Student: The target is a GIY-YIG catalytic domain-containing protein from Clostridium: MKIISGIYKIEDFKTGNVYVGSADQDNGIKKRWSNHLTHLRNGEHYYKELQEPYKIDKNRIKWEILEECGDDELQERENYWIYYCSLVDGWTVINKQKNAVRKSKVKDKSKMIKAQTGENNGHCTKLTKENVFQILNMVKKGIDREKIAAKFDIYPSYISRFGKDRWVKAYKEWKEKEIVTSANVQPH

The starting minibinder is: SYEEFKTLFFQRNDLARRLKKVDPDSEEGRRIRAAMAVLEERMMALPPLTAEEAREIVAAWRAQ

Predicted structure:
């Protein structure tokens, strides 16, 4: 009789394709999973990335609860877990709608909503090389990362990935130009 | 980095449990949510986890 509201994932262990879903207190995760399974058995699941593997070997499909949370948290937590899974090496988030939009009047929180939607690939696509140079220069000047992130509509933590696993070539170019100028003074 | 990510993940989720026990509109509720946001941001700044590592962290959390 225990109904669990929260966030879950469905993973194809062979491909690393991941669907992130949620369930409210009225339905619960178990009922949500039962509905998914019914669609898979009938050959009518909305996601081909789950349906095709299920037809080949249903044991590839694994189900896991990510977080138990209340109904008022579902949108925020679902967006967070979509983002979390999108950062995992070897996973591919298959959600066709990558943000769970609910009734929210917090417009000044639109940056949080974008951060919660897991748009890391979109952030990479939205930025240009010139934008990346601008961001790196602003960081060097000591401008607050939160202000920089807001200006370019990205997560503050995304800036930390420049030169690691994002914009590697651009970072090297920027760093080389920085060395040549050698006139850098640390901002206050 | 895996151990640092795991530590931050557990700390964030422990705060989430505490948040359920307070009025979300209270000053304490707002402080907890702000602390959680900081932990999530620090987790995003770490190197990407592998799928096995990510599953292991979630499994460890759920086992306690």
């Amino acid at each position: 009789m225990k109904i669990i509201s929260g966030i879950y994932k469905i993973e194809d262990f062979k491909t690393g394709n991941v669907y992130v879903g949620s369930a409210d207190q009225d339905n619960g995760i178990k009922k949500r999973w039962s509905n998914h399974l019914t669609h898979l058995r009938n050959g009518e699941h909305y996601y081909k990335e789950l349906q095709e593997p299920y037809k080949i070997d249903k044991n590839r499909i694994k189900w896991e609860i990510l977080e138990e949370c209340g109904d008022d948290e579902l949108q925020e937590r679902e967006n967070y877990w979509i983002y979390y899974c999108s950062l995992v090496d070897g996973w591919t988030v298959i959600n066709k709608q990558k943000n769970a939009v609910r009734k929210s009047k917090v417009k000044d929180k639109s940056k949080m909503i974008k951060a919660q939607t897991g748009e890391n690939n979109g952030h990479c696509t939205k930025l240009t090389k010139e934008n990346v140079f601008q961001i790196l220069n602003m960081v060097k000047k000591g401008i607050d990362r939160e202000k920089i992130a807001a200006k370019f509509d990205i997560y503050p933590s995304y800036i930390s990935r420049f030169g690691k696993d994002r914009w590697v070539k651009a970072y090297k170019e920027w760093k080389e130009k920085e060395i040549v100028t050698s006139a850098n003074v640390q901002p206050h | 980095s895996y151990e640092e990510f795991k530590t931050l993940f557990f700390q964030r989720n422990d705060l989430a449990r505490r948040l359920k026990k307070v009025d979300p509109d209270s000053e304490e509720g707002r402080r907890i949510r702000a602390a959680m946001a900081v932990l999530e941001e620090r987790m995003m700044a770490l190197p990407p986890l592998t799928a096995e590592e990510a599953r292991e962290i979630v499994a460890a959390w759920r086992a306690q």

Tutor: All structures here are predicted, and the binding outcomes are computed from them rather than measured.

Student: Binder Ala54, in helix 3, rests against the target's Tyr84, Val88 and Trp91. What does A54R do?

Tutor: Predicted binding is greatly reduced, and no reliable bound structure emerges. Alanine's methyl group probably fills a tight hydrophobic space that cannot take a long, charged side chain. The starting design remains the parent.

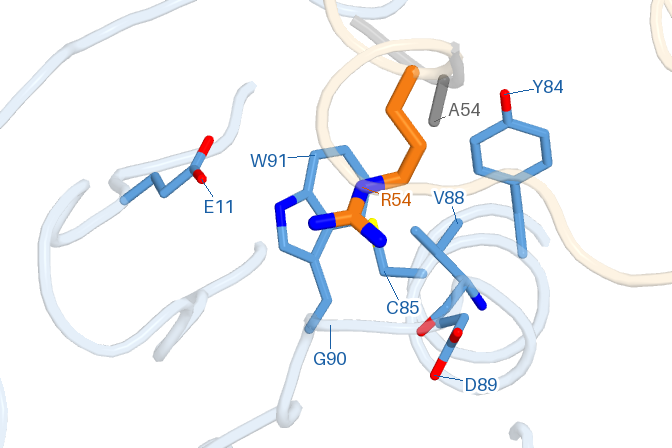
A54R near target Tyr84, Val88 and Trp91, with the old side chain gray, the new one orange and target residues blue. Each close-up shows one of several predicted models, with close polar atoms joined by dashes; the description keeps to bonds found in a majority of the models.

Student: Binder Ala51, also in helix 3, touches target Trp91 and shares a backbone hydrogen bond with target Asp89. How does A51Y fare?

Tutor: It sharply reduces predicted binding, leaving the binder's placement uncertain. A backbone hydrogen bond needs the chains close together, and a bulky ring may hold them apart.

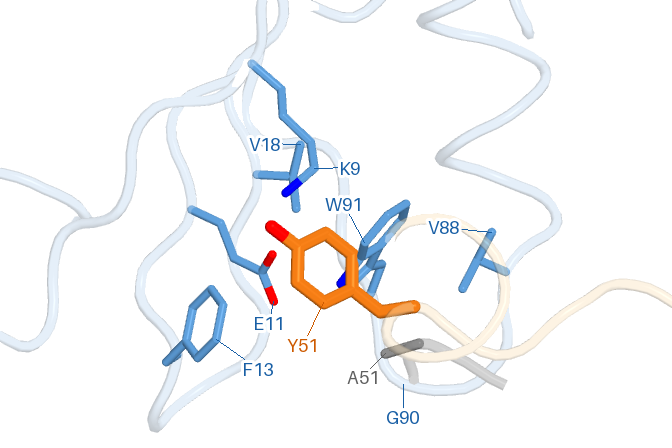
A51Y beside target Phe13, Val88 and Trp91.

Student: Back at binder Ala54, against target Tyr84, Val88 and Trp91, what about A54F?

Tutor: Predicted binding is again much reduced, with no dependable model of the complex. Phenylalanine is hydrophobic and uncharged, so the problem it shares with arginine is likely size.

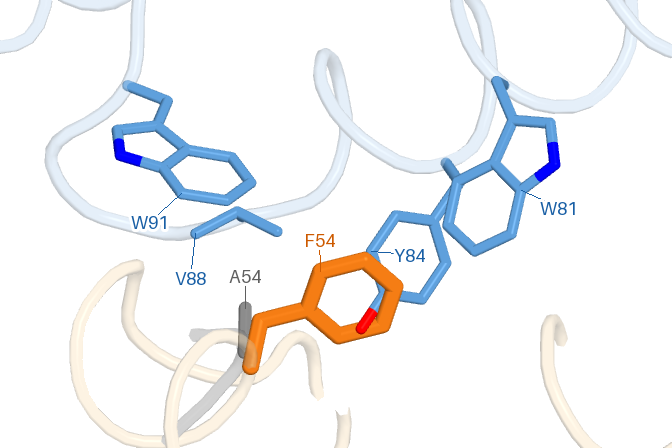
A54F among target Trp81, Tyr84, Val88 and Trp91.

Student: In helix 2, binder Met44 lies against target Tyr83 and Tyr155. What happens with M44Y?

Tutor: This variant has reduced predicted binding, and its contacts cannot be trusted. A rigid ring may fit this spot less easily than a flexible chain.

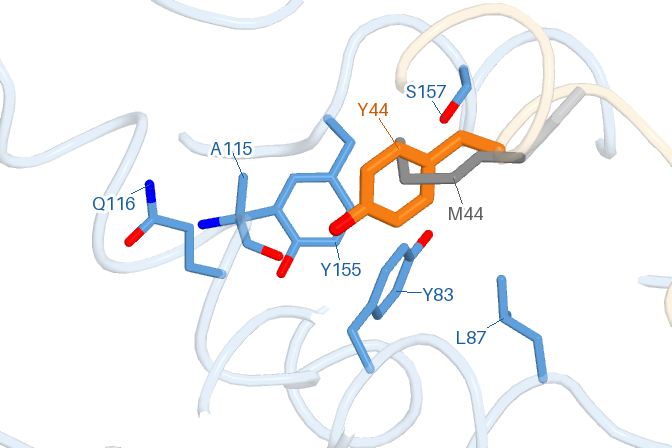
M44Y near target Tyr83, Leu87 and Tyr155.

Student: The next variant combines F5L, R33K and A45H. Binder Phe5, in helix 1, leans on target Tyr84, while binder Arg33 and Ala45, in helix 2, make no consistent contact. What follows?

Tutor: Together they reduce predicted binding, and the binder finds no clear placement. Losing the aromatic contact with Tyr84 is a plausible cause, but the mutations' effects cannot be separated.

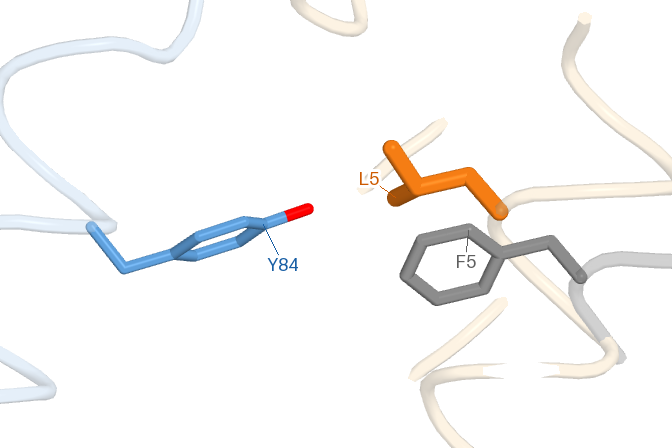
F5L beside target Tyr84.

Student: Binder Leu49, in the loop before helix 3, hydrogen bonds through its backbone to that of target Asp89. What does L49Y do?

Tutor: Predicted binding is strongly reduced, and the arrangement of the complex is unclear. Tyrosine has the same backbone groups, so perhaps its ring keeps the loop from lying where that bond can form.

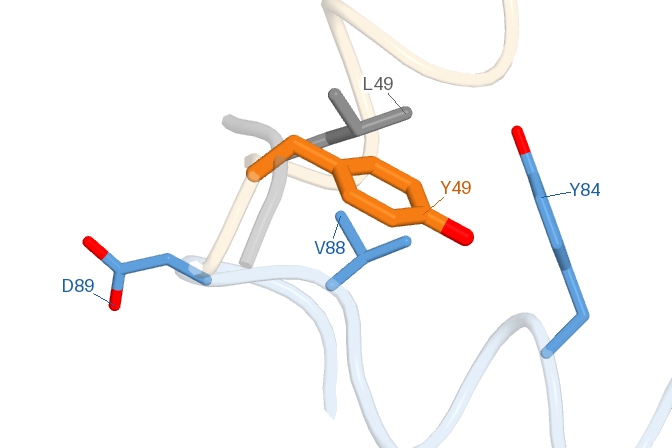
L49Y near target Tyr84, Val88 and Asp89.

Student: Binder Arg55, in helix 3, forms a salt bridge with target Glu11 and lies against target Phe13 and Trp91. And R55H?

Tutor: The result is a large reduction in predicted binding, without a trustworthy structure. Histidine is shorter and mostly neutral, so it probably cannot replace the salt bridge.

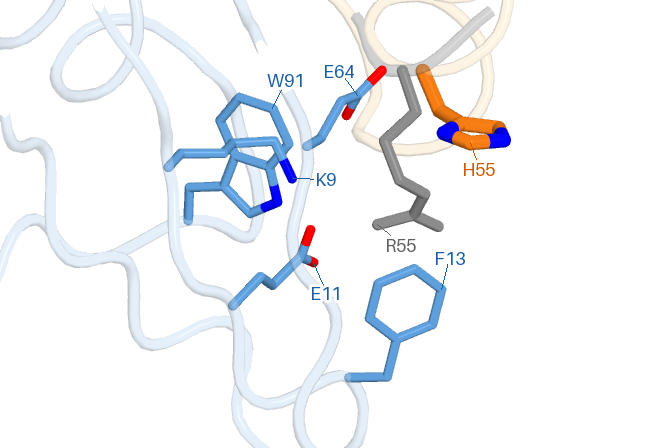
R55H with target Glu11, Phe13 and Trp91.

Student: What if M44G, L49F and R55F come together? They replace the binder's methionine on target Tyr83 and Tyr155, its leucine by Asp89, and its arginine at Glu11, Phe13 and Trp91.

Tutor: Predicted binding is heavily reduced, and no contacts can be assigned. Glycine removes side-chain packing, a ring may crowd the loop, and phenylalanine cannot form a salt bridge. Any of these could contribute.

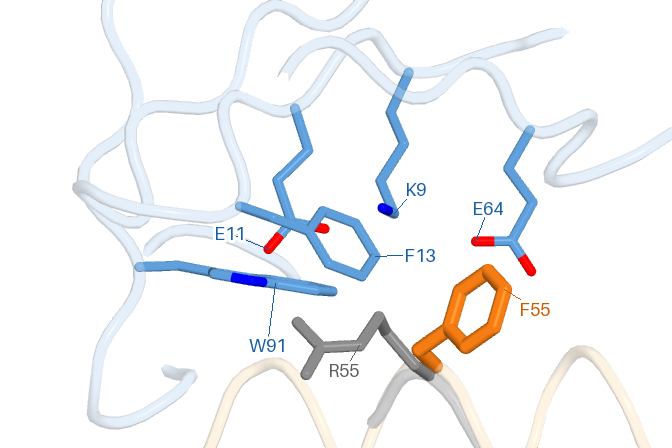
R55F with target Glu11, Phe13 and Trp91.

Student: Binder Val58, in helix 3, nestles against target Glu64, Leu66 and Trp81. How does V58Y do?

Tutor: It greatly reduces predicted binding, and the binder's position is unresolved. Tyrosine is likely too big for the space valine occupies.

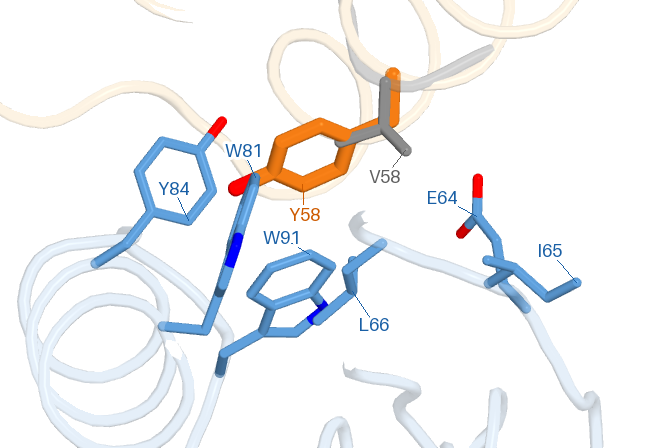
V58Y among target Glu64, Leu66 and Trp81.

Student: And V58L, replacing the same valine among the same neighbours?

Tutor: Predicted binding is reduced, though less than with tyrosine. This complex is also uncertain, but the trend suggests a snug site where even one extra carbon, or different branching, has a cost.

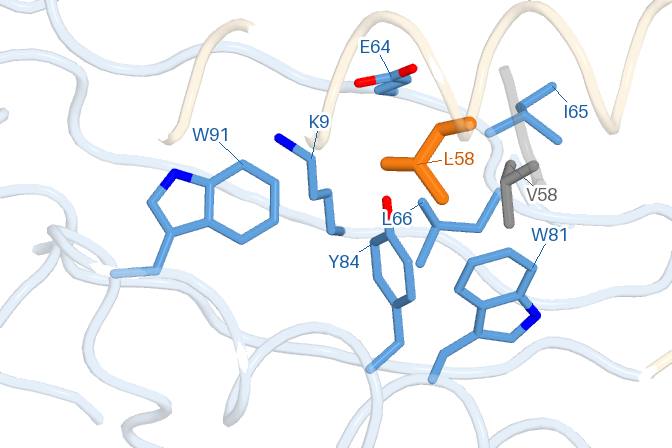
V58L among target Glu64, Leu66 and Trp81.

Student: Next door, binder Ala59 only grazes target Glu64. What comes of A59T?

Tutor: Predicted binding is essentially unchanged. The binder shifts, its Thr59 hydrogen bonds to Glu64, and its Arg62 gains packing against target Glu68. These additions bring no clear benefit, perhaps because polar groups at an interface edge are already well served by water. The starting design is still the parent.

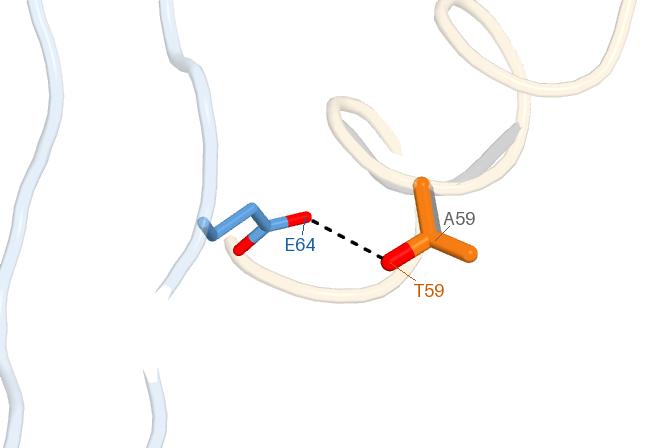
A59T beside target Glu64.

Student: Now take D14E, L49I and A51G. Binder Asp14, in helix 1, has no regular partner on the target. Binder Leu49 and Ala51 both bond to the backbone of target Asp89, and Ala51 also touches target Trp91. What is the result?

Tutor: Predicted binding is improved, and this variant becomes the parent. The binder repositions, with Ile49 keeping the backbone bond and Glu14 still lacking a lasting contact. Gly51 loses its bond and only brushes target Val88, Asp89 and Trp91. A smaller residue at 51 and different branching at 49 may let this segment settle better, but no single mutation can be credited.

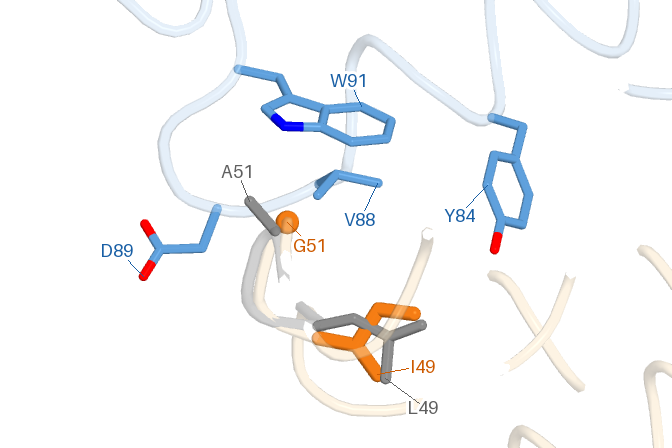
L49I and A51G near target Tyr84, Val88, Asp89 and Trp91.

Student: In this parent, binder Arg55 still pairs with target Glu11 and contacts Phe13 and Trp91. What does R55L do?

Tutor: It leaves predicted binding far reduced, with no convincing bound arrangement. Leucine offers hydrophobic surface but lacks arginine's reach and charge, as histidine and phenylalanine largely do. The salt bridge therefore seems important.

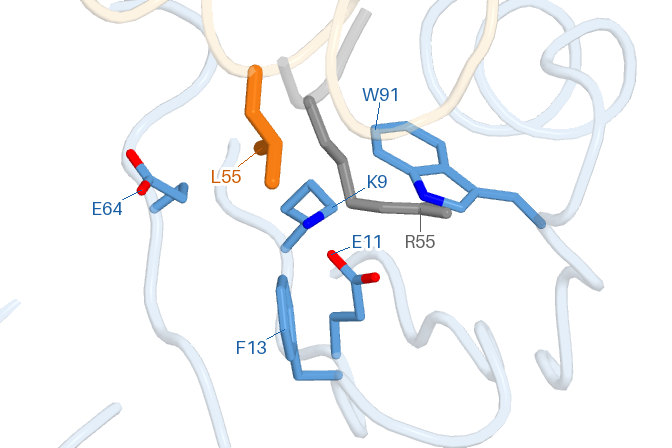
R55L with target Glu11, Phe13 and Trp91.

Student: Binder Met44 now sits against target Tyr83 and Leu87. How about M44K?

Tutor: Predicted binding is greatly improved, making this the new parent. Lys44 retains the Leu87 contact but not the one with Tyr83. As the binder shifts, its Met43 meets Leu87, its Ile49 meets target Val88, and its Arg55 nears the similarly charged target Lys9. Unlike tyrosine, lysine is slender and flexible, so it may pack with its carbon chain while its charged tip stays in water. The contacts alone do not explain so large a gain.

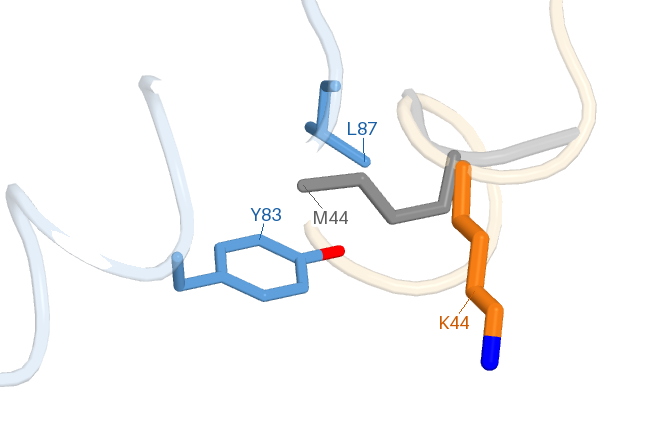
M44K beside target Tyr83 and Leu87.

Student: Binder Arg12, in helix 1, touches target Tyr80 and lies near target Arg77. What happens with R12Y?

Tutor: This mutation improves predicted binding and is carried forward. Tyr12 stays against Tyr80, and the likely benefit is relief of repulsion between the arginines. The binder moves again: its Asn13 gains a hydrogen bond to Tyr80 and its Lys44 reaches target Tyr83, while its Met43 leaves target Leu87.

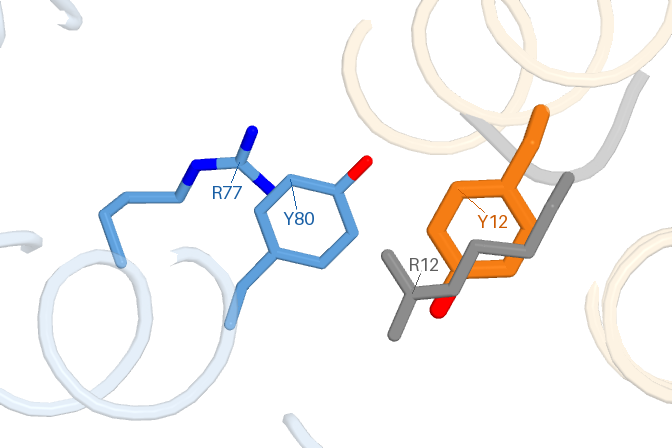
R12Y near target Arg77 and Tyr80.

Student: Binder Asn13, in the same helix, hydrogen bonds to target Arg77 and Tyr80 and rests against that tyrosine. What does N13R do?

Tutor: Predicted binding is sharply reduced, so the parent stays. Arg13 makes a salt bridge with target Glu67, but gives up the hydrogen bonds and puts positive charge beside Arg77. In the shifted complex, binder Lys20 and Glu40 lose their packing against target Glu73 and Tyr83, respectively. These costs apparently outweigh the new bridge.

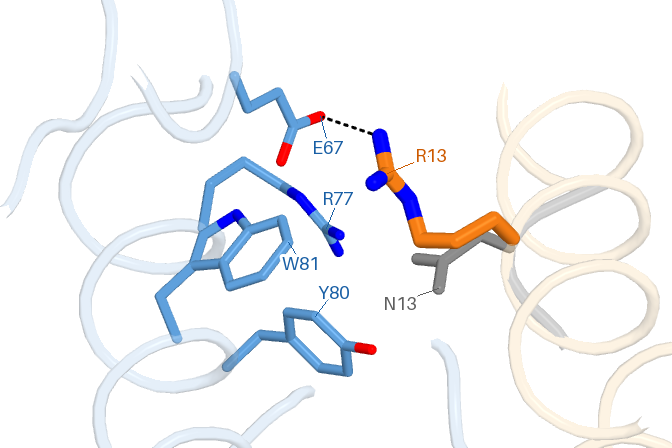
N13R among target Glu67, Arg77, Tyr80 and Trp81.

Student: Which design is best overall?

Tutor: The one carrying R12Y, D14E, M44K, L49I and A51G, with a confidently modelled interface and predicted binding much improved over the start: SYEEFKTLFFQYNELARRLKKVDPDSEEGRRIRAAMAVLEERMKALPPITGEEAREIVAAWRAQ

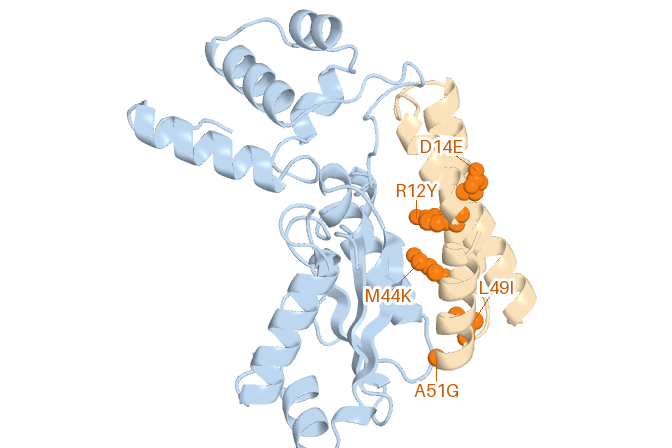
The final complex, with the target pale blue, the binder pale orange and side chains that differ from the start as orange spheres.

Student: So what does this target want from a binder?

Tutor: The predictions favor a close fit of helix 3 against target Trp81, Tyr84, Val88 and Trp91. On the binder, that means small Ala54, compact Val58, glycine or alanine at 51, and a long, positive Arg55 reaching target Glu11. In the loop, they favor isoleucine or leucine at 49, with its backbone bonded to target Asp89.

In helix 1, the favored design lays aromatic Phe5, Phe9 and Tyr12 over the target's Tyr80, Trp81 and Tyr84 patch, though position 9 is never varied. Neutral Asn13 supplies hydrogen bonds, and in helix 2 flexible Lys44 is preferred beside target Tyr83.

The predictions disfavor rings at binder positions 44, 49 and 51, added bulk at 54 and 58, loss of the arginine at 55, and positive charge at 12 or 13, next to target Arg77.